# Side-chain changes in a minibinder against a DUF2147 protein

The target was a bacterial DUF2147 domain-containing protein.

Target sequence: MIKSALTLSLGLLSLAAHAQMSPVGLWRSIDDESKQPKAEIRISQNAAGGLSGVVERSLQNNPNTEPNCNLCTDDRKDKPKIGMEIIRGGQQSDGKAVWEGGKILDPENGKNYSLRLTPIDGGKKLEVRGFIGAPILGRTQTWIRVQ

Starting binder sequence: EDEDEDEDEPETEEEPKSVRVLIPELRELRAEDGDARPEDVLRGFGFSEKKLKEPAARRVIRRLNRWLAENGQ

Computed backbone of the complex, before any changes:
Amino acid sequence: MIKSALTLSLGLLSLAAHAQMSPVGLWRSIDDESKQPKAEIRISQNAAGGLSGVVERSLQNNPNTEPNCNLCTDDRKDKPKIGMEIIRGGQQSDGKAVWEGGKILDPENGKNYSLRLTPIDGGKKLEVRGFIGAPILGRTQTWIRVQ
Amino acid sequence: EDEDEDEDEPETEEEPKSVRVLIPELRELRAEDGDARPEDVLRGFGFSEKKLKEPAARRVIRRLNRWLAENGQ
């Protein structure tokens, strides 16, 4: 009786922890200043291991928010921010839970950043570092996994 | 602990990479606003006033100011 209940509990915890050390999933981005949820981003991975991140929805209800990326300068210029692919590329660094070599677009300023993604807190959070040229000059956000 | 007093220390390999990315951005911004400064480029990339004061940002700004002095006609 007691051994069976304990085994079930351990099994559940082990499964949850094992599934989580990847950037793949649905994530809630957090605004750096307000600390409020900003958007939900779905990150997927192709067969070659490259990442794609798409804004699935906005979590902000400001009617004055520009819906299109009018400051973008590539194929995304003047396209809706919802549904936009903002993460492109990246590969896992050998032997590490870190993804590098990709790009992230900020649809609010239209700028692309080099990207490092690091799952943390057992995969419940994602460190999202966008940087300019080299990691030393950059900004880090922490995104929260949506279940 | 920050080594701000050593402004003439040899730069690392990392800041030149950032400078190379930012020079075209600075040039473009100055074509629209001739008074634009390196700090304005970094603000456009979402850097807060606090981030602009960090050593890495200050070294990159110094390199961009040097570039302007040499090329900012």
């Amino acid at each position: 009786m007691i051994k069976s209940a304990l085994t079930l509990s351990l099994g559940l915890l082990s499964l949850a922890a094992h599934a989580q050390m990847s950037p793949v999933g649905l994530w809630r981005s957090i605004d750096d200043e307000s600390k409020q949820p900003k958007a939900e981003i779905r990150i997927s991975q192709n067969a070659a291991g490259g990442l794609s991140g798409v804004v699935e929805r906005s979590l902000q209800n400001n009617p004055n928010t520009e819906p299109n990326c009018n400051l973008c300068t590539d194929d995304r210029k003047d396209k809706p921010k919802i549904g936009m692919e903002i993460i492109r590329g990246g590969q896992q660094s050998d032997g590490k839970a870190v993804w590098e070599g990709g790009k992230i677009l900020d649809p609010e300023n239209g700028k692309n950043y080099s990207l490092r993604l690091t799952p943390i807190d057992g995969g419940k959070k994602l460190e999202v570092r966008g940087f300019i040229g080299a990691p030393i000059l950059g900004r880090t956000q922490t995104w929260i996994r949506v279940q | 602990e920050d080594e701000d007093e050593d402004e003439d220390e040899p730069e690392t390999e990392e800041e030149p990479k950032s400078v190379r990315v930012l020079i075209p951005e600075l040039r473009e911004l100055r074509a629209e606003d001739g008074d634009a400064r390196p700090e304005d480029v970094l603000r456009g990339f979402g850097f807060s006033e606090k981030k602009l004061k960090e050593p890495a940002a200050r070294r990159v700004i110094r390199r961009l100011n040097r570039w302007l002095a040499e090329n900012g006609q």

All structures and outcomes described here were computed predictions, and none was measured.

## 1. E14Q+A57P

Binder E14, in helix 1, rested against target A134, while binder A57, in helix 4, grazed target L137. Binding was evaluated for E14Q+A57P, which was predicted to hurt it severely. No reliable bound arrangement emerged. Proline may have distorted helix 4, though the changes were not separated. The starting design remained the current lead.

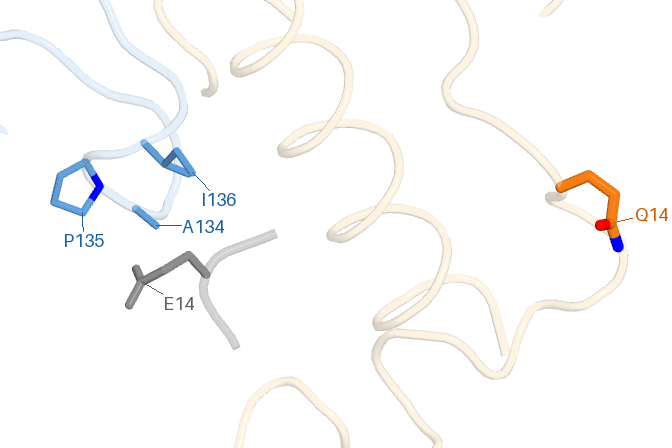
E14Q overlaid on the earlier pose, with the old side chain gray, the new one orange, and target A134, P135 and I136 blue. Each close-up shows one of several predicted models, with close polar atoms joined by dashes; a bond that most other predictions lack is treated as absent in the text.

## 2. E14Q+E25R

This mutant paired E14Q with a charge reversal at binder E25, a helix 1 residue salt-bridged to target K111. The predicted effect was much weaker binding. The binder could not be placed with confidence. Repulsion between arginine and the target's lysine was a plausible cause.

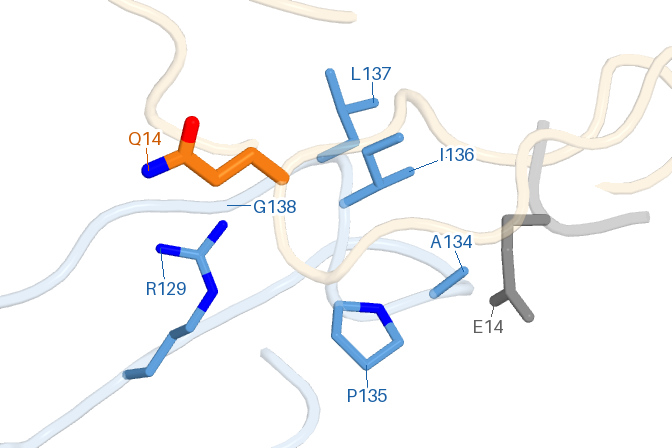
E14Q overlaid on the earlier pose, near target A134, P135, I136 and L137.

## 3. E14M+L42V

Binder E14 lay against target A134, and binder L42, in helix 2, just reached target I132 and L137. With E14M+L42V, the binder was expected to grip the target far worse. Its position became uncertain, so contacts offered no explanation. Valine, shorter and less suited to helices, might have unsettled helix 2.

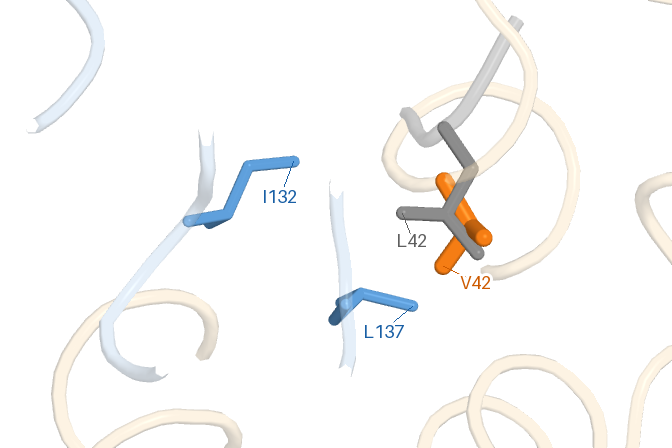
L42V overlaid on the earlier pose, beside target I132 and L137.

## 4. E14L+L22D

Both changes fell in binder helix 1, where E14 met target A134 and L22 met target I132. The computed outcome was a large loss of binding. No dependable complex was found. Placing a charged aspartate against the target's nonpolar isoleucine was a likely liability, although E14L could have contributed.

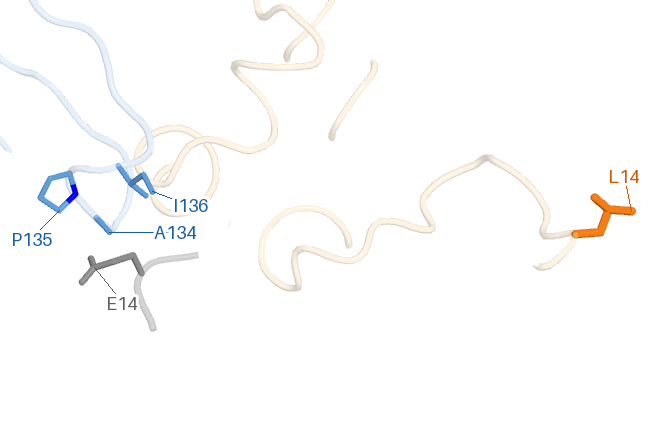
E14L overlaid on the earlier pose, beside target A134, P135 and I136.

## 5. L22W+G44L

Binder L22 leaned on target I132, and the backbone of binder G44, in helix 2, hydrogen-bonded to target N109. When evaluated, L22W+G44L greatly hurt predicted binding. The mutant had no convincing placement. Both side chains had grown, so crowding at either site was possible.

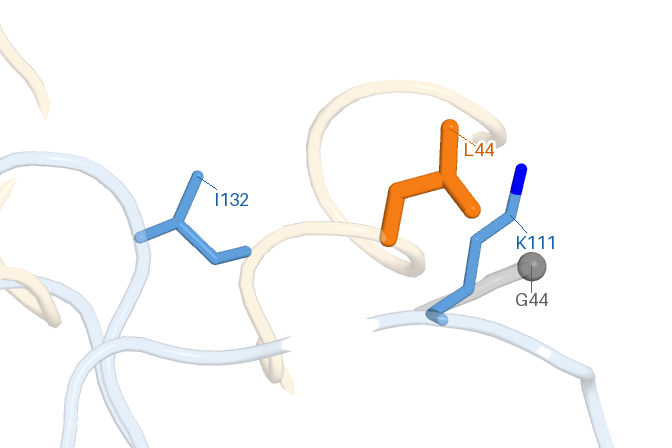
G44L overlaid on the earlier pose, near target K111 and I132.

## 6. V21A+F45W

Binder V21, in helix 1, contacted target I132. Binder F45, in helix 2, sat among target K111, Y113 and I132, with a backbone hydrogen bond to Y113. The predicted effect of V21A+F45W was stronger binding, and this mutant became the current lead.

W45 kept the phenylalanine's contacts and also reached target N112, while A21 only brushed target I132 and G133. Binder E14 gained a hydrogen bond to the backbone of target I136. The broader ring may have covered the site better, or the smaller alanine may have let helix 1 settle.

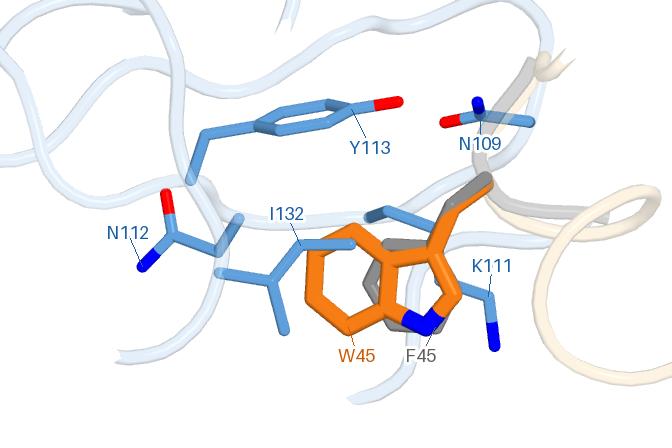
F45W among target N109, K111, N112, Y113 and I132.

## 7. E14Q+K51Q

Binder E14 now touched target A134 and I136 and bonded to the I136 backbone. Binder K51, in helix 3, grazed target G138. With E14Q+K51Q, the binder was predicted to grip better, and both changes joined V21A+F45W in the current lead.

Q14 preserved the glutamate's contacts, and Q51 lightly touched target R139. Elsewhere, binder D8 gained a salt bridge to target R116, and binder E11 met target I136. Removing a positive charge near target R139 may have helped. Glutamine was evidently acceptable at position 14 here, casting suspicion on its partner changes in mutants 1 and 2.

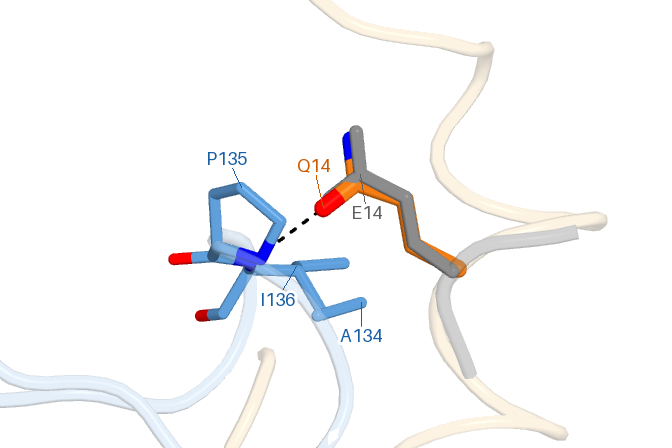
E14Q beside target A134, P135 and I136.

## 8. D8N+S18K

Binder D8, in a loop, paired with target R116. Binder S18, in helix 1, hydrogen-bonded to the backbone of target I132 and A134 and touched L137. The modelled outcome of D8N+S18K was a large loss of binding.

N8 made no lasting contact, K18 retained only target L137, and binder E11 and Q14 both lost target I136. Lysine was probably too long for the serine's place against the target loop, and the missing salt bridge may have added to the cost.

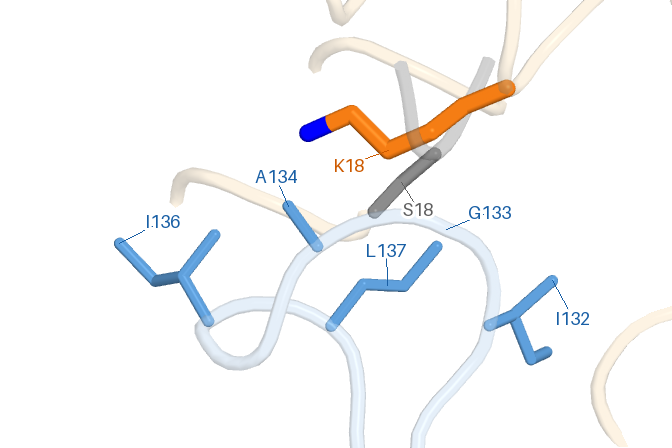
S18K beside target I132, G133, A134, I136 and L137.

## 9. L22Y+W45N

Binder L22 contacted target I132. Binder W45 covered target K111, N112, Y113 and I132, its backbone bonding to Y113 and R139. Binding was computed for L22Y+W45N, which hurt it badly. No trustworthy bound structure resulted. Asparagine presumably could not replace the ring's broad surface, and tyrosine may have fitted poorly.

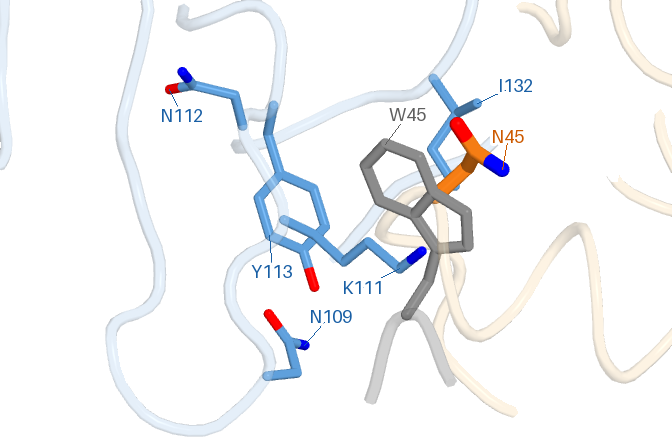
W45N overlaid on the earlier pose, among target K111, N112, Y113 and I132.

## 10. G44N+Q51V

Binder G44 bonded through its backbone to target N109, and binder Q51 skimmed target R139. The expected effect of G44N+Q51V was weaker binding.

N44 lost the hydrogen bond and only grazed target N109 and K111, while V51 had no consistent partner. The binder's D8 salt bridge and E11 contact also disappeared. A side chain at position 44 may have hindered the close approach that glycine allowed.

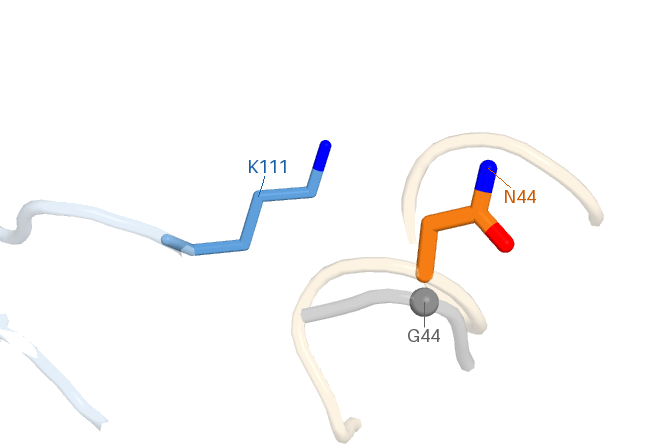
G44N beside target K111.

## 11. Q14V+S18L

Binder Q14 and S18 hydrogen-bonded to the target loop's backbone, the former at I136 and the latter at I132 and A134. With Q14V+S18L, the modelled grip was far worse.

V14 touched target A134 and L18 touched target I132, but the hydrogen bonds were gone. Binder D8, K17 and L22 also lost contacts. Nonpolar side chains could not satisfy the loop's backbone groups, which probably explained much of the decline.

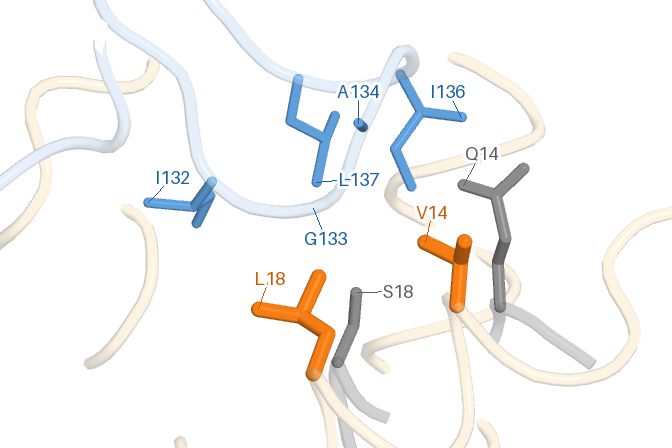
S18L and Q14V near target I132, A134, I136 and L137, with the old binder overlaid on the new pose.

## 12. G44A+F47W

Binder G44 bonded to target N109, and binder F47, in the loop after helix 2, lay across target I132, L137, G138 and R139. The predicted outcome of G44A+F47W was a loss of binding.

W47 kept the same partners and binder Q51 settled against target R139, but A44 lost the hydrogen bond and binder D8 its salt bridge. Even a methyl group seemed unwelcome at position 44, although the larger ring could also have shifted the binder.

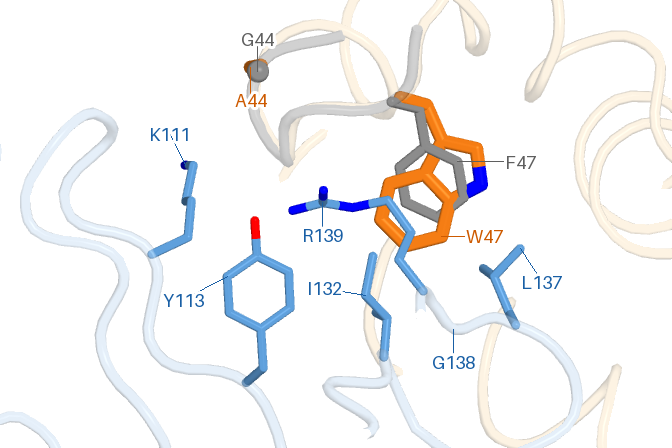
F47W and G44A with target K111, Y113, I132, L137, G138 and R139.

## 13. D8F+Q14W

Binder D8 paired with target R116, while binder Q14 fitted against target A134 and I136. Evaluation of D8F+Q14W predicted severe harm to binding. The bound arrangement was too uncertain to interpret. Phenylalanine could not form a salt bridge, and tryptophan may have been too bulky beside the target loop.

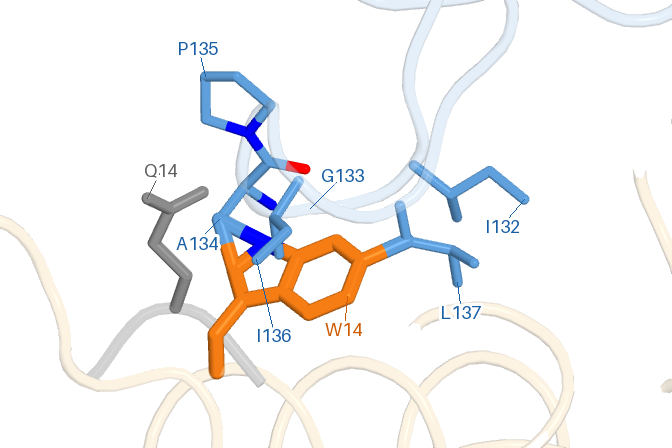
Q14W beside the target loop from I132 to L137.

## 14. K17M+A56L

Binder K17, in helix 1, rested on target A134, and binder A56, in helix 4, on target I136. The computed effect of K17M+A56L was much weaker binding.

M17 merely brushed target G133. L56 still met target I136, but binder E11 lost its contact there, Q14 its hydrogen bond and D8 its salt bridge. Leucine may have pushed the target loop away from helix 1, or losing the lysine may have loosened it.

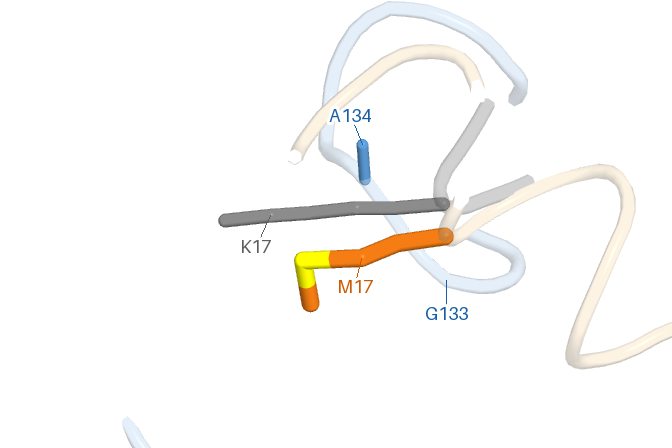
K17M beside target G133 and A134.

## 15. K17T+S18L

Binder K17 touched target A134, and neighbouring S18 bonded to the backbone of target I132 and A134. With K17T+S18L, the binder was expected to hold the target far less well.

T17 made no stable contact, and L18 touched target I132 and L137 without hydrogen bonding. The binder's D8 salt bridge, E11 contact and Q14 hydrogen bond were lost. As in mutant 11, nonpolar contact appeared a poor substitute for serine's hydroxyl.

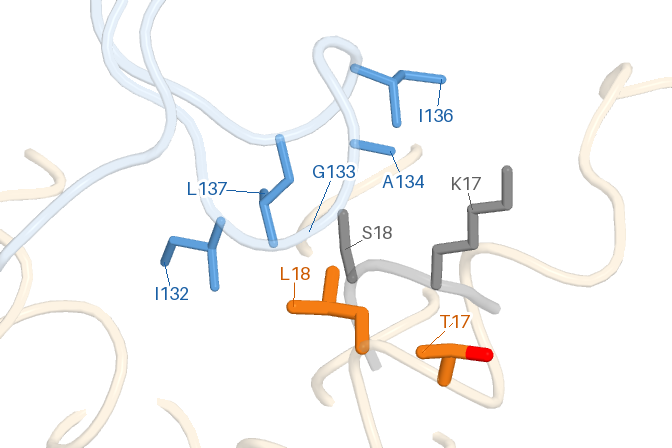
S18L and K17T near target I132, G133, A134, I136 and L137.

## 16. S18R+G46D

Binder S18 held the target loop's backbone, and binder G46, in a loop, made a backbone hydrogen bond to target R139. The predicted outcome was a steep loss of binding. No credible complex emerged. Arginine probably overfilled the serine's site, as lysine and leucine may have done, while aspartate could have strained the binder's loop.

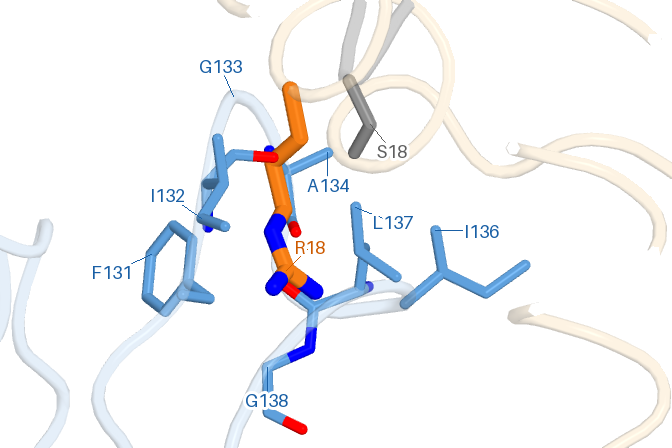
S18R overlaid on the earlier pose, near target I132, G133, A134, I136 and L137.

## 17. Q14E+W45F

This mutant restored the starting residues at binder Q14, beside target A134 and I136, and binder W45, against target K111, N112, Y113 and I132. Binding was modelled for Q14E+W45F, which hurt it greatly.

E14 kept the glutamine's contacts, but F45 no longer reached target N112. Binder K17 gained target G133, while the binder's D8 salt bridge and E11 contact vanished. The result suggested that W45, Q14 or both mattered substantially, since V21A and K51Q were still present.

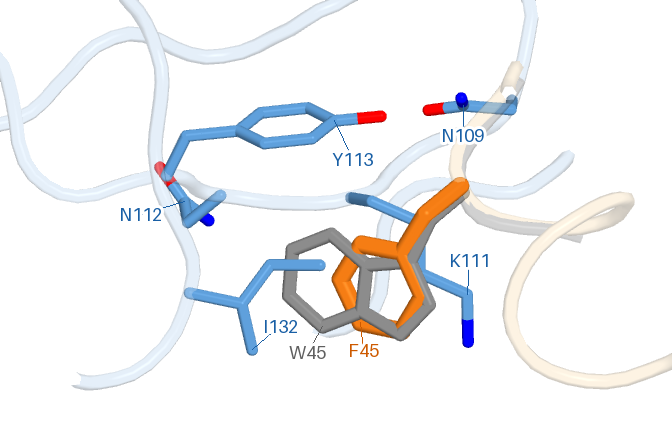
W45F among target N109, K111, N112, Y113 and I132.

## 18. E15F+G44Y

Binder E15, in helix 1, scarcely reached target I136, and binder G44 bonded to target N109. The expected effect of E15F+G44Y was much weaker binding.

F15 found no steady partner, whereas Y44 kept the backbone hydrogen bond. Binder K17 gained target G133, but binder D8, E11 and Q14 lost target R116, I136 and A134, respectively. Loss of the N109 bond therefore could not explain every setback involving position 44. A shift in the binder's seating was possible, as was a cost from F15.

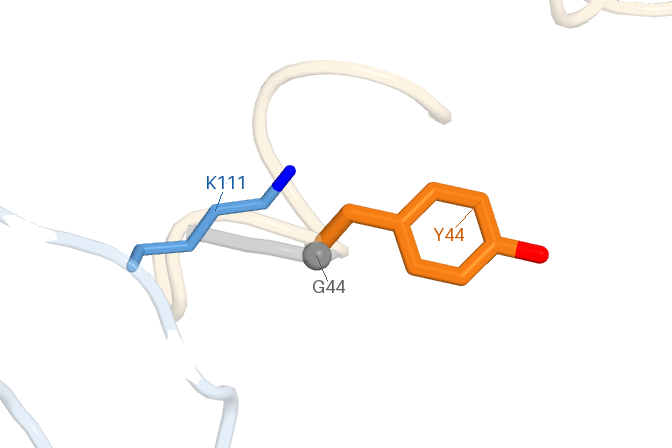
G44Y beside target K111.

## What the predictions favored

The best design was mutant 7, which carried E14Q+V21A+F45W+K51Q. It was predicted to bind far better than the starting design, with a confidently modelled interface.

Final binder sequence: EDEDEDEDEPETEQEPKSVRALIPELRELRAEDGDARPEDVLRGWGFSEKQLKEPAARRVIRRLNRWLAENGQ

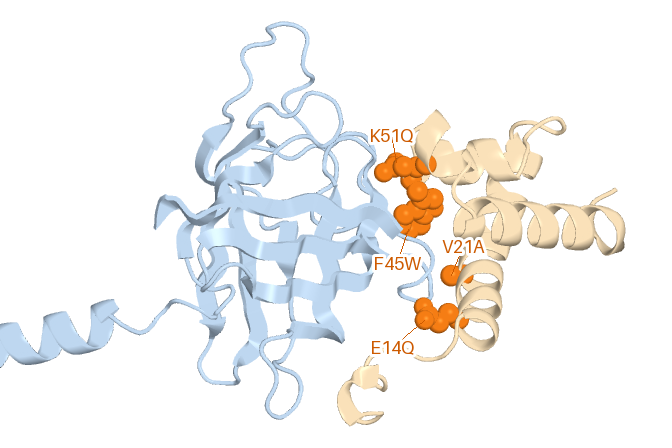
The final complex, with the target pale blue, the binder pale orange, and side chains differing from the start as orange spheres.

The predictions favored a binder that met both the backbone and the nonpolar side chains of the target loop from I132 to L137. A small hydroxyl-bearing residue at binder position 18 and a polar glutamine at 14 supplied the hydrogen bonds. Around them, binder A21, L22 and F47 covered target I132, binder F47 and V60 met target L137, binder E11 and A56 met target I136, and binder K17 rested on target A134.

Beside the target strand from K111 to Y113, the favored design placed a large aromatic residue, binder W45, between glycines whose backbones bonded to target N109 and R139. Acidic binder residues E7, D8 and E25 complemented target K96, R116 and K111, respectively.

The predictions disfavored larger residues at binder position 18, every side chain tried at 44, and smaller residues at 45. Mutants that placed charged or aromatic residues at 22, or removed the acids at 8 or 25, also fared poorly. Because every mutant carried a pair of changes, these preferences remained inferences, firmest at positions 18 and 44, where varied replacements pointed the same way.